Nanobody replacements against a cyanobacterial chemotaxis protein

The surface this nanobody covers is a patch of strands and loops with a stretch of helix at one edge. It belongs to a chemotaxis signal transduction protein from Cyanophyceae, and the target may be just one domain of that protein. The structures and changes in binding described here are all predictions, not measurements.

Target: MPATTADELLCLSFQLSPTLPALLPAHECLEVLPIPTQQIVAIPDMPPAVMGVANWRGEVLWLLDLAHWLGFGSLLELFPNQLNHNVLILAQDKQRLGLVVAQVGQMFRCPLAQLQSPPGTEMTPALAQCLRGYWAQEPVFLVLDGQGIVQSLSSN

Starting nanobody: QVQLQESGGGSVQAGGSLTLSCAASGYTGNMIRQGWFRQAPGKENEGVAAISPYPGYITYADSVKGRFTISRDNAKDTVYLRMNSLKPEDTAIYYCASLVLNLGSRELLEYWGQGTQVTVSS

Predicted structure:
């Protein structure tokens, strides 16, 4: 099946925090893989959400703690027992960026007509830039924009 | 291997300006962070400014904020340090440094230039 059919997005699900699920359109993701913590090389004097770099297919892969970047708290504090990190490698065409997330789940087909605007609230600048909308299911999902995530890194 | 060549040093009166450049050769595209360090006579080496090409993150020492600007020309693998409002305290040998990731060993390797003298007279 195509990643997108008439007015629907096929999305990967994952957790930003134990109580906050999120979706990323599958076509924005090149690969999902585990990376052991010890394979991440920390870089000095970087923003806290930048976890470091790893080797991916002979290339430098930059690793971003997505929950931390979006203002929900550090992944390690939110999910302290993980030995490996789930990484969503974005399909963007420049430097390779991996989003470090938790509890990658099943795929969902998200009808575009059902996306709702954020409920008129203040959110972090990074989240505002990265959010397509909310999908009110049980539970409510944050539907993210991979291009917005990449662009939010350049704003700092 | 990676080789770094500084240029642009020299003598200038207080309040003046200089621009240092650091041309790199031998890069394989694994460069993670580049920066400038300085060592004044009788003092320890200190970091001045650094840049990561991705995501474009820049840091400065407190003593140079607002006066110095680091930038990078990605096409030429050259980093620049524009130094304005120079003070006698800025007198030092300035070194370019790069952190490069060795993909096989997962180690960060440091490469250093030979240094260029900057002298700021009263």
């Amino acid at each position: 099946m195509p990643a997108t059919t008439a007015d629907e997005l096929l999305c990967l699900s994952f957790q930003l925090s134990p109580t906050l699920p999120a979706l990323l359109p599958a076509h924005e993701c090149l690969e999902v893989l585990p990376i052991p913590t010890q394979q991440i090389v920390a870089i000095p004097d970087m923003p806290p959400a930048v976890m470091g770099v790893a080797n991916w297919r002979g290339e430098v892969l930059w690793l971003l703690d997505l929950a931390h970047w979006l203002g929900f708290g550090s992944l390690l504090e939110l999910f302290p027992n993980q030995l490996n990190h789930n990484v969503l490698i974005l399909a963007q065409d420049k430097q390779r960026l991996g989003l470090v997330v938790a509890q990658v789940g099943q795929m969902f087909r998200c009808p575009l007509a059902q996306l709702q605007s954020p409920p008129g609230t203040e959110m972090t600048p990074a989240l505002a830039q990265c959010l397509r909308g909310y999908w009110a299911q049980e539970p409510v999902f944050l539907v993210l924009d991979g291009q917005g995530i990449v662009q939010s890194l350049s704003s700092n | 291997q990676v080789q770094l060549q500084e240029s642009g040093g020299g003598s200038v009166q207080a309040g003046g300006s200089l621009t240092l450049s650091c041309a790199a050769s031998g890069y394989t595209g694994n460069m993670i962070r580049q920066g400038w360090f300085r060592q004044a006579p009788g003092k320890e080496n200190e970091g001045v400014a650094a840049i990561s090409p991705y995501p474009g993150y820049i840091t400065y020492a407190d003593s140079v904020k607002g006066r110095f600007t680091i930038s990078r020309d990605n096409a030429k693998d050259t980093v620049y340090l524009r130094m304005n409002s120079l003070k006698p305290e800025d007198t030092a040998i300035y070194y370019c440094a790069s952190l490069v990731l060795n993909l096989g060993s997962r180690e960060l390797l440091e490469y250093w230039g030979q240094g260029t003298q900057v002298t700021v007279s009263s």

Numbering runs sequentially along each chain, without an antibody scheme. Each trial is made from, and compared with, the best design so far, which I call the template. All replacements are in the binder.

Trial 1. L99→P changes a CDR3 leucine that rests against target P44. The prediction is that it greatly weakens binding. The variant has no reliable docked position, so its contacts are unknown. Proline removes a backbone NH and restricts the chain, which may distort the base of CDR3. The template keeps L99.

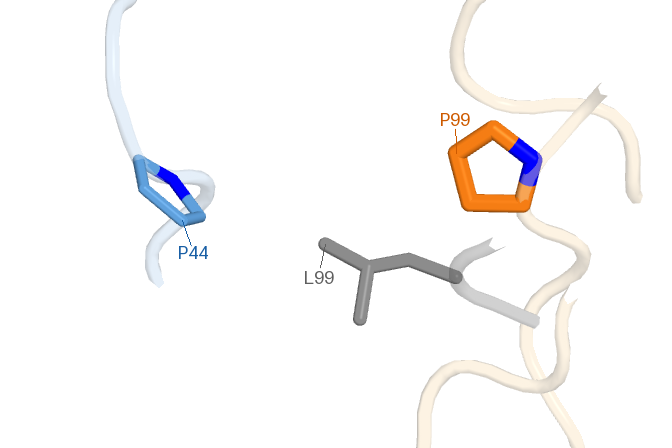
L99→P beside target P44, with the old side chain gray, the new one orange and target residues blue. Throughout, dashed lines are the polar contacts of just the one model drawn; some don't hold up in repeat predictions, and the text doesn't count them.

Trial 2. I32→Y replaces a CDR1 isoleucine nestled among target I43, V60 and W62. With it, the binder is predicted to grip the target far worse, and no convincing complex emerges. This hydrophobic spot probably suits a compact branched side chain better than a long ring tipped with a hydroxyl. I32 stays.

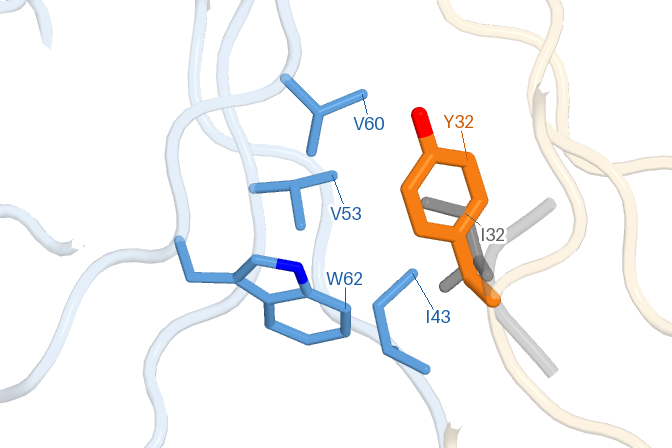
I32→Y with target I43, V53, V60 and W62.

Trial 3. R33→Q alters a CDR1 arginine that lies along target D45 and M46 and hydrogen-bonds to the D45 backbone. Swapping in glutamine is expected to leave a much weaker binder, and its placement is uncertain. Glutamine can donate hydrogen bonds, but it is shorter and uncharged, so it may serve this acidic loop poorly. R33 stays.

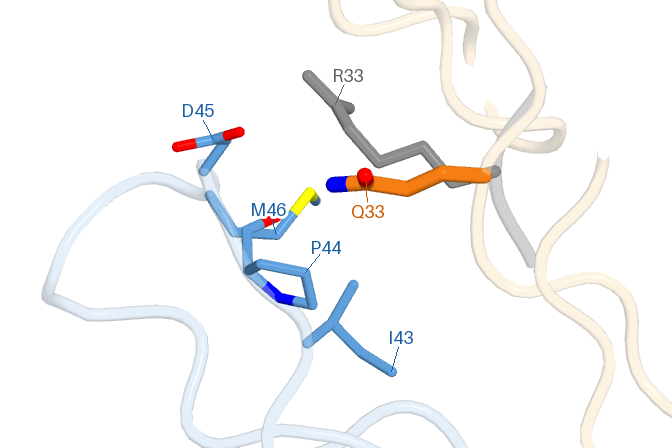
R33→Q laid onto the template's pose, with target I43, P44, D45 and M46.

Trial 4. Y54→R/T59→L/L103→Y touches two loops. In CDR2, Y54 sits against target W62, Q95 and L97, while T59 only grazes target D45. In CDR3, L103 covers target N55, G58, E59 and V60, and its backbone hydrogen-bonds to N55. In the model, the combination renders the binder far less sticky toward the target. There is no dependable complex to inspect, and this trial alone cannot divide the blame. None of the three is kept.

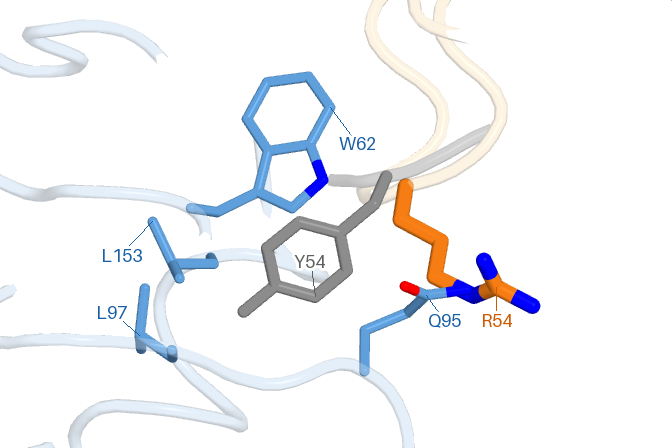
Y54→R laid onto the template's pose, with target W62, Q95, L97 and L153.

Trial 5. Y54→R now comes alone, replacing the ring that lies on target W62, Q95 and L97. Relative to the template, it makes a far poorer predicted binder, again without a settled position. A flexible, charged side chain is probably a bad substitute for a flat ring beside tryptophan and leucine. This replacement could account for trial 4 by itself, though that does not clear the other two. Y54 stays.

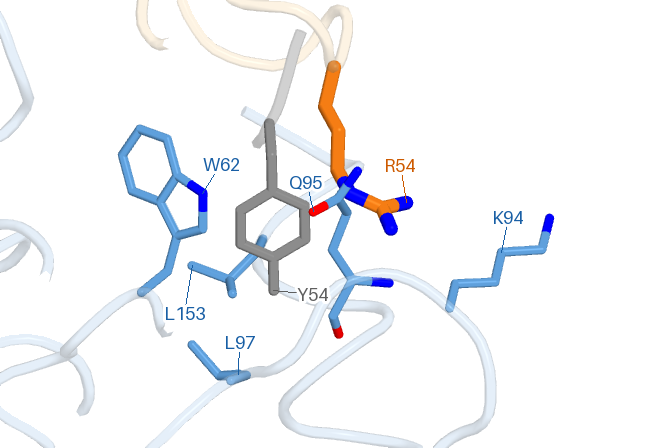
Y54→R laid onto the template's pose, with target W62, K94, Q95, L97 and L153.

Trial 6. L103→F changes the leucine that covers target N55, G58, E59 and V60. If it is made, binding is likely to be better. F103 covers the same residues, although the backbone hydrogen bond to N55 goes. I suspect the broad ring lies well over the surface around G58, which has no side chain to get in the way.

The rest of the interface shifts too. Binder Y27 gains a hydrogen bond to the target G58 backbone, I32 reaches target V53, and the Y54 backbone bonds to target W62. Meanwhile R33 trades the target D45 backbone for that of P44, S52 leaves target M46, and L99 leaves target P44. This variant becomes the template.

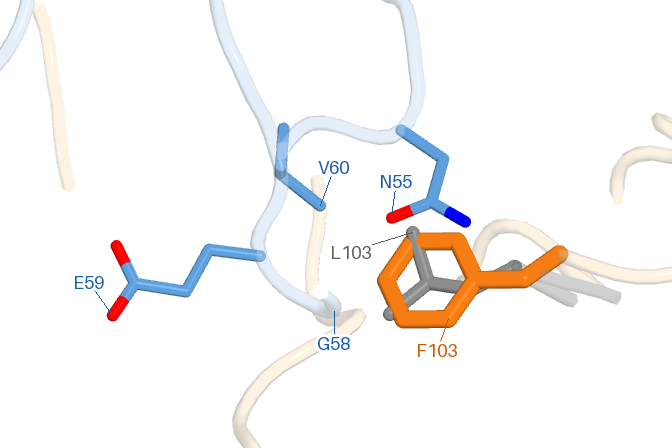
L103→F with target N55, G58, E59 and V60.

Trial 7. R33→S/Y54→N/F103→I involves all three CDRs. R33 bonds to the target P44 backbone, Y54 contacts target W62, Q95, L97 and V150, and F103 covers target N55 and G58 through V60. My expectation from the model is that the set weakens binding severely. No trustworthy arrangement is found. Shrinking three interface side chains plausibly strips away too much contact, but their separate effects are unknown. The template is unchanged.

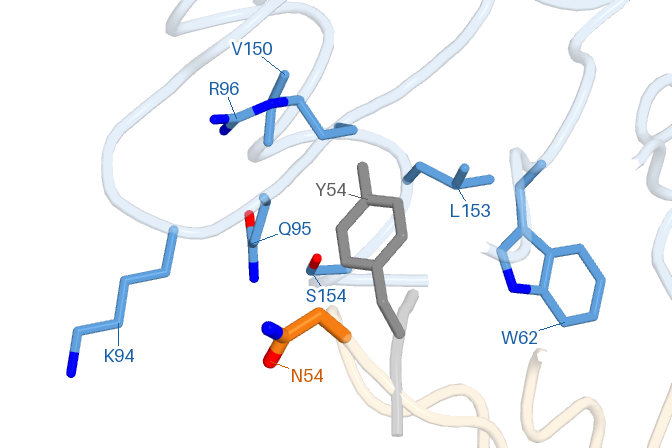
Y54→N laid onto the template's pose, with nearby target residues including W62, Q95, V150 and L153.

Trial 8. P53→V replaces a CDR2 proline that has no lasting contact with the target. With valine there, the modelled binder grips the target far worse. The valine makes no lasting contact either. Binder N30 settles on target V60 and F103 reaches target V53 and A54, while Y27 loses its bond to target G58, I32 leaves target V53 and Y54 leaves target V150. These mixed changes do not clearly explain so large a drop. The template keeps P53.

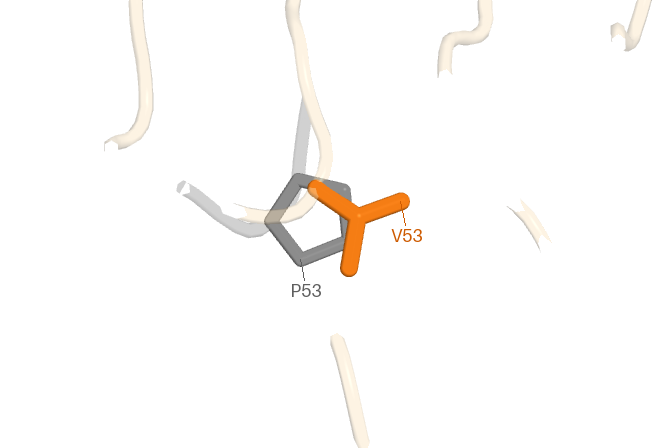
P53→V, with no target residue close enough to be drawn.

Trial 9. Y54→T replaces the ring on target W62, Q95, L97 and V150, at a position whose backbone also bonds to W62. Swapping in threonine should, by the prediction, leave a much weaker binder. Its docking is unresolved. Threonine is probably too short to span this patch, and together with the arginine result that suggests a need for an aromatic ring. Y54 stays.

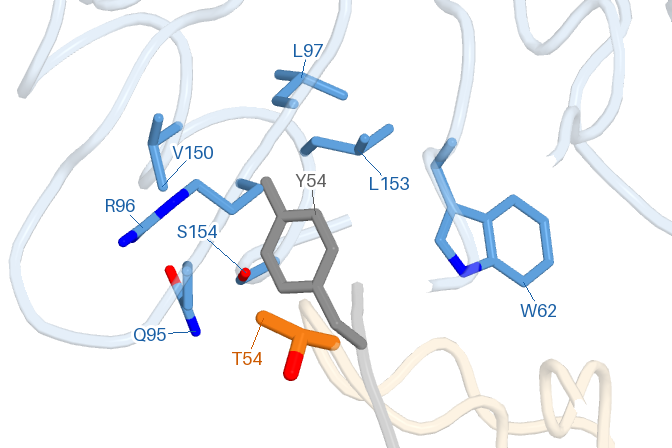
Y54→T laid onto the template's pose, with nearby target residues including W62, Q95, L97 and V150.

Trial 10. N30→D changes a CDR1 asparagine that just brushes target V60. As computed, it renders the binder much less sticky, with no well-defined complex. So light a contact does not explain the loss. The shape hardly changes, so one possibility is that a negative charge is unwelcome near target V60 and its acidic neighbor E59. N30 stays.

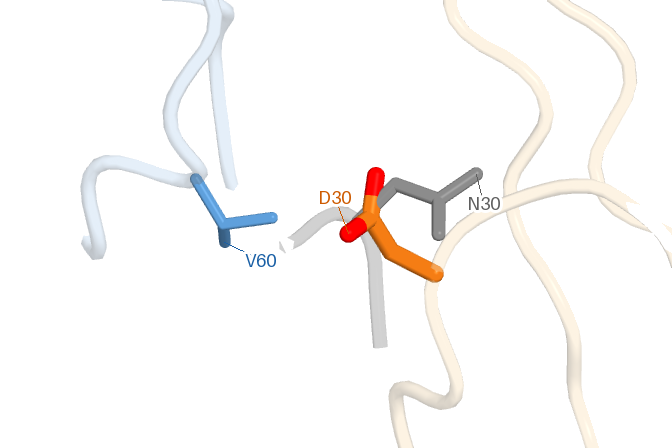
N30→D beside target V60.

Trial 11. R33→L replaces the arginine that hydrogen-bonds to the target P44 backbone. Compared with the template, it gives a far poorer predicted binder that cannot be placed with confidence. Leucine offers greasy bulk but no side-chain hydrogen bond. Since glutamine also fares badly, the position seems to need arginine's reach and charged, hydrogen-donating tip. R33 stays.

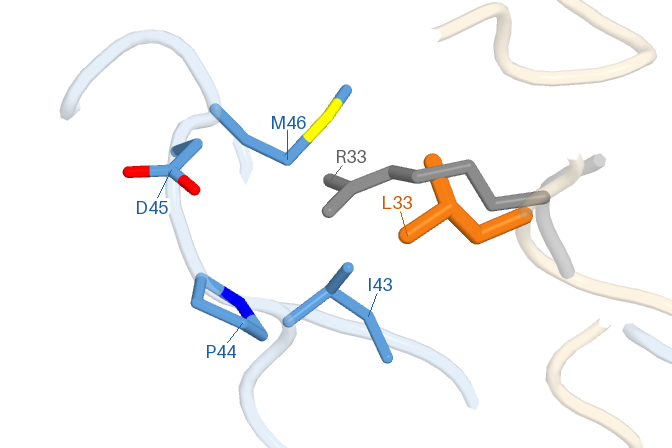
R33→L laid onto the template's pose, with target I43, P44, D45 and M46.

Trial 12. Y54→R/P55→V/F103→L changes the ring on target W62 and L97, the ring over target G58, and a CDR2 proline. That proline touches target M46, W62 and L153, and its backbone bonds to target S154. If all three are made, predicted binding is far poorer, and the model offers no credible complex. Arginine at 54 and leucine at 103 have each already fared worse than an aromatic residue, so little can be concluded about P55→V. The set is dropped.

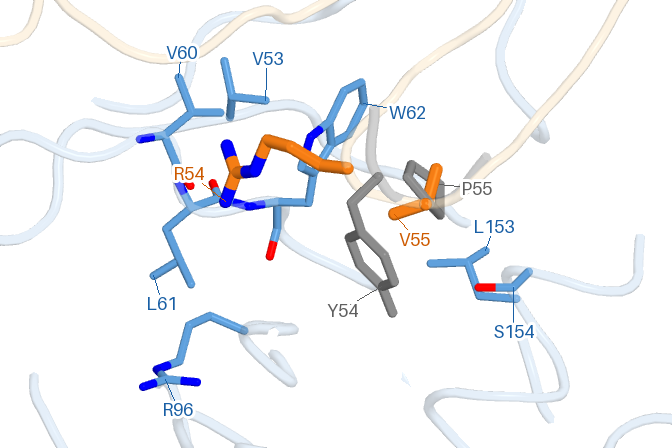
Y54→R/P55→V laid onto the template's pose, with nearby target residues including V60, W62, L153 and S154.

Trial 13. L108→A trims a CDR3 leucine that leans on target V41 and I43. My reading of the prediction is that it weakens binding sharply. The variant has no clear binding position. A lone methyl group probably cannot reach those two aliphatic residues, leaving their surface uncovered. L108 stays.

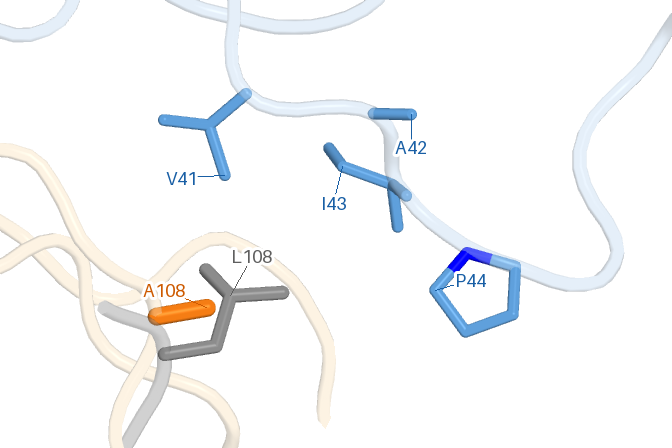
L108→A with target V41, A42, I43 and P44.

Trial 14. P55→E/Y57→T/L108→F changes the proline by target M46, W62 and L153, a CDR2 tyrosine against target M46, P47 and N156, and the leucine on target V41 and I43. With these, the binder is expected to grip far worse, and its orientation is left in doubt. A charge beside hydrophobic residues, a lost ring or crowding at 108 could each contribute, but none is tested alone. The template stands.

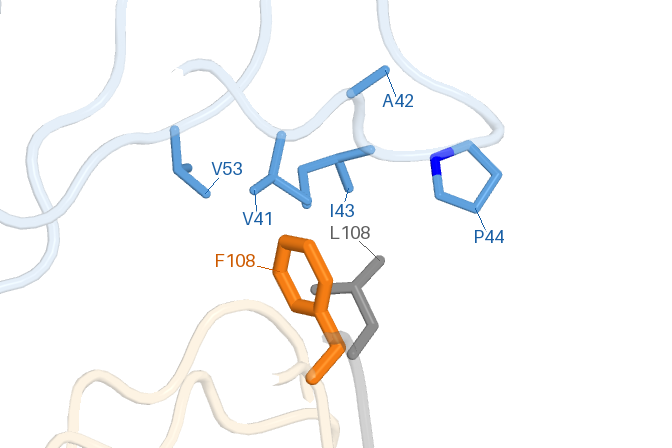
L108→F laid onto the template's pose, with target V41, A42, I43, P44 and V53.

Trial 15. P53→V/Y54→F/R106→S changes the proline that makes no lasting contact, the tyrosine on target W62, Q95, L97 and V150, and a CDR3 arginine against target Q39 and V41. Swapping in this set is predicted to leave a stronger binder. F54 keeps W62, Q95 and L97 and meets target L153 in place of V150, without the backbone bond to W62. Binder V53 grazes target Q95, and S106 only skims target Q38, Q39, V41 and N55.

Elsewhere, N30 meets target V60, S52 returns to target M46 and R33 regains the target D45 backbone. Y27 loses its bond to target G58, and P55 loses its contact with target W62 and bond to S154. Phenylalanine fits the idea that position 54 needs a ring, but no single replacement can take the credit. Since P53→V does badly alone, its effect may depend on its companions, or they may outweigh it. All three enter the template.

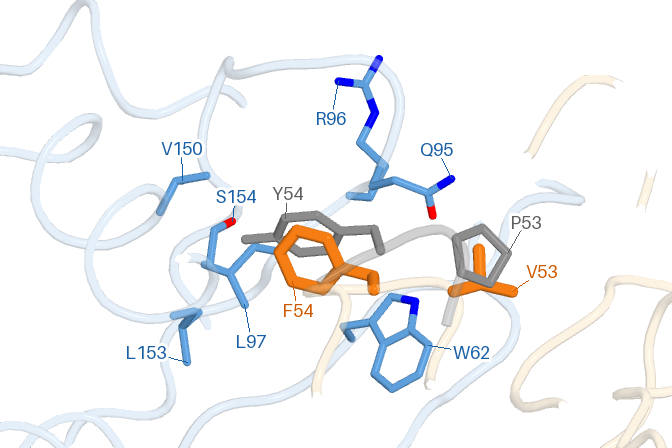
Y54→F/P53→V with nearby target residues including W62, Q95, L97 and L153.

Trial 16. G29→H adds a side chain at a CDR1 position with no persistent target contact. In the model, it renders the binder stickier toward the target. H29 itself only brushes target V60. Binder L101 gains contact with target V41 and A54, N30 leaves target V60, and R33 bonds to the target P44 backbone instead of that of D45. The benefit may be indirect, since replacing glycine restricts a loop, but the contacts do not settle it. H29 is kept.

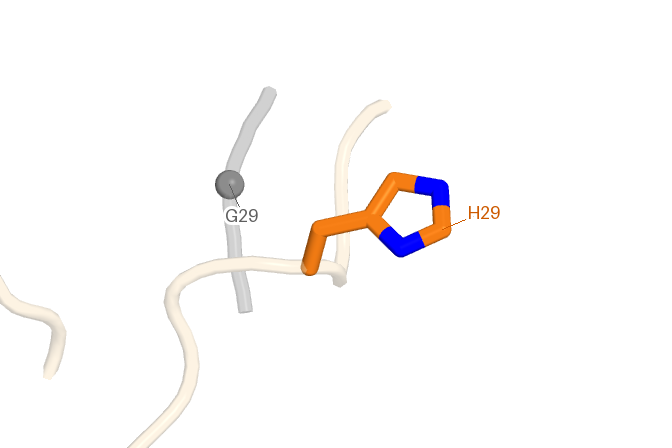
G29→H with the old binder laid onto the new pose and no target residue close enough to be drawn.

The best design overall therefore carries G29→H/P53→V/Y54→F/L103→F/R106→S. It is predicted to bind far better than the starting nanobody, and its interface is modelled with confidence.

Final nanobody: QVQLQESGGGSVQAGGSLTLSCAASGYTHNMIRQGWFRQAPGKENEGVAAISVFPGYITYADSVKGRFTISRDNAKDTVYLRMNSLKPEDTAIYYCASLVLNFGSSELLEYWGQGTQVTVSS

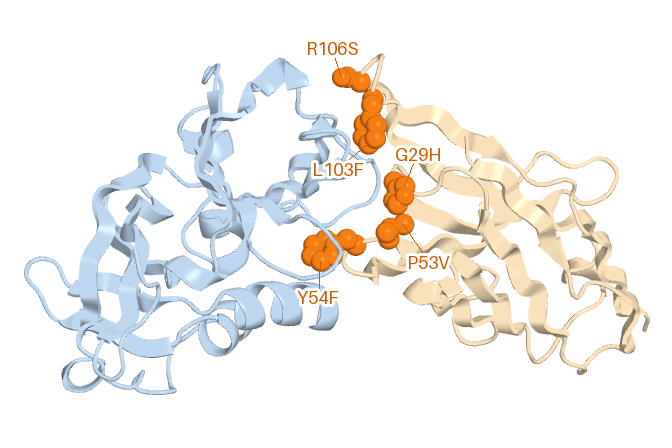
The whole final complex, with the target pale blue, the binder pale orange and the side chains that differ from the start as orange spheres.

For this target, the predictions favor closely fitted hydrophobic coverage. They want an aromatic ring at binder position 54, against target W62, Q95, L97 and L153, and phenylalanine over leucine at 103, across target N55 and G58 through V60. Aliphatic side chains suit the rest, with I32 on target I43, V53, V60 and W62, and L108 on target V41 and I43. The polar anchor is R33, reaching the target backbone at P44 or D45. Binder S52, P55, Y57 and L101 complete the interface, though none is varied alone. Histidine is favored over glycine at 29 despite making little contact.

The predictions argue against arginine or a small polar residue at 54, glutamine or leucine at 33, tyrosine at 32, alanine at 108, aspartate at 30 and proline at 99. Valine at 53 is supported only in the company of F54 and S106.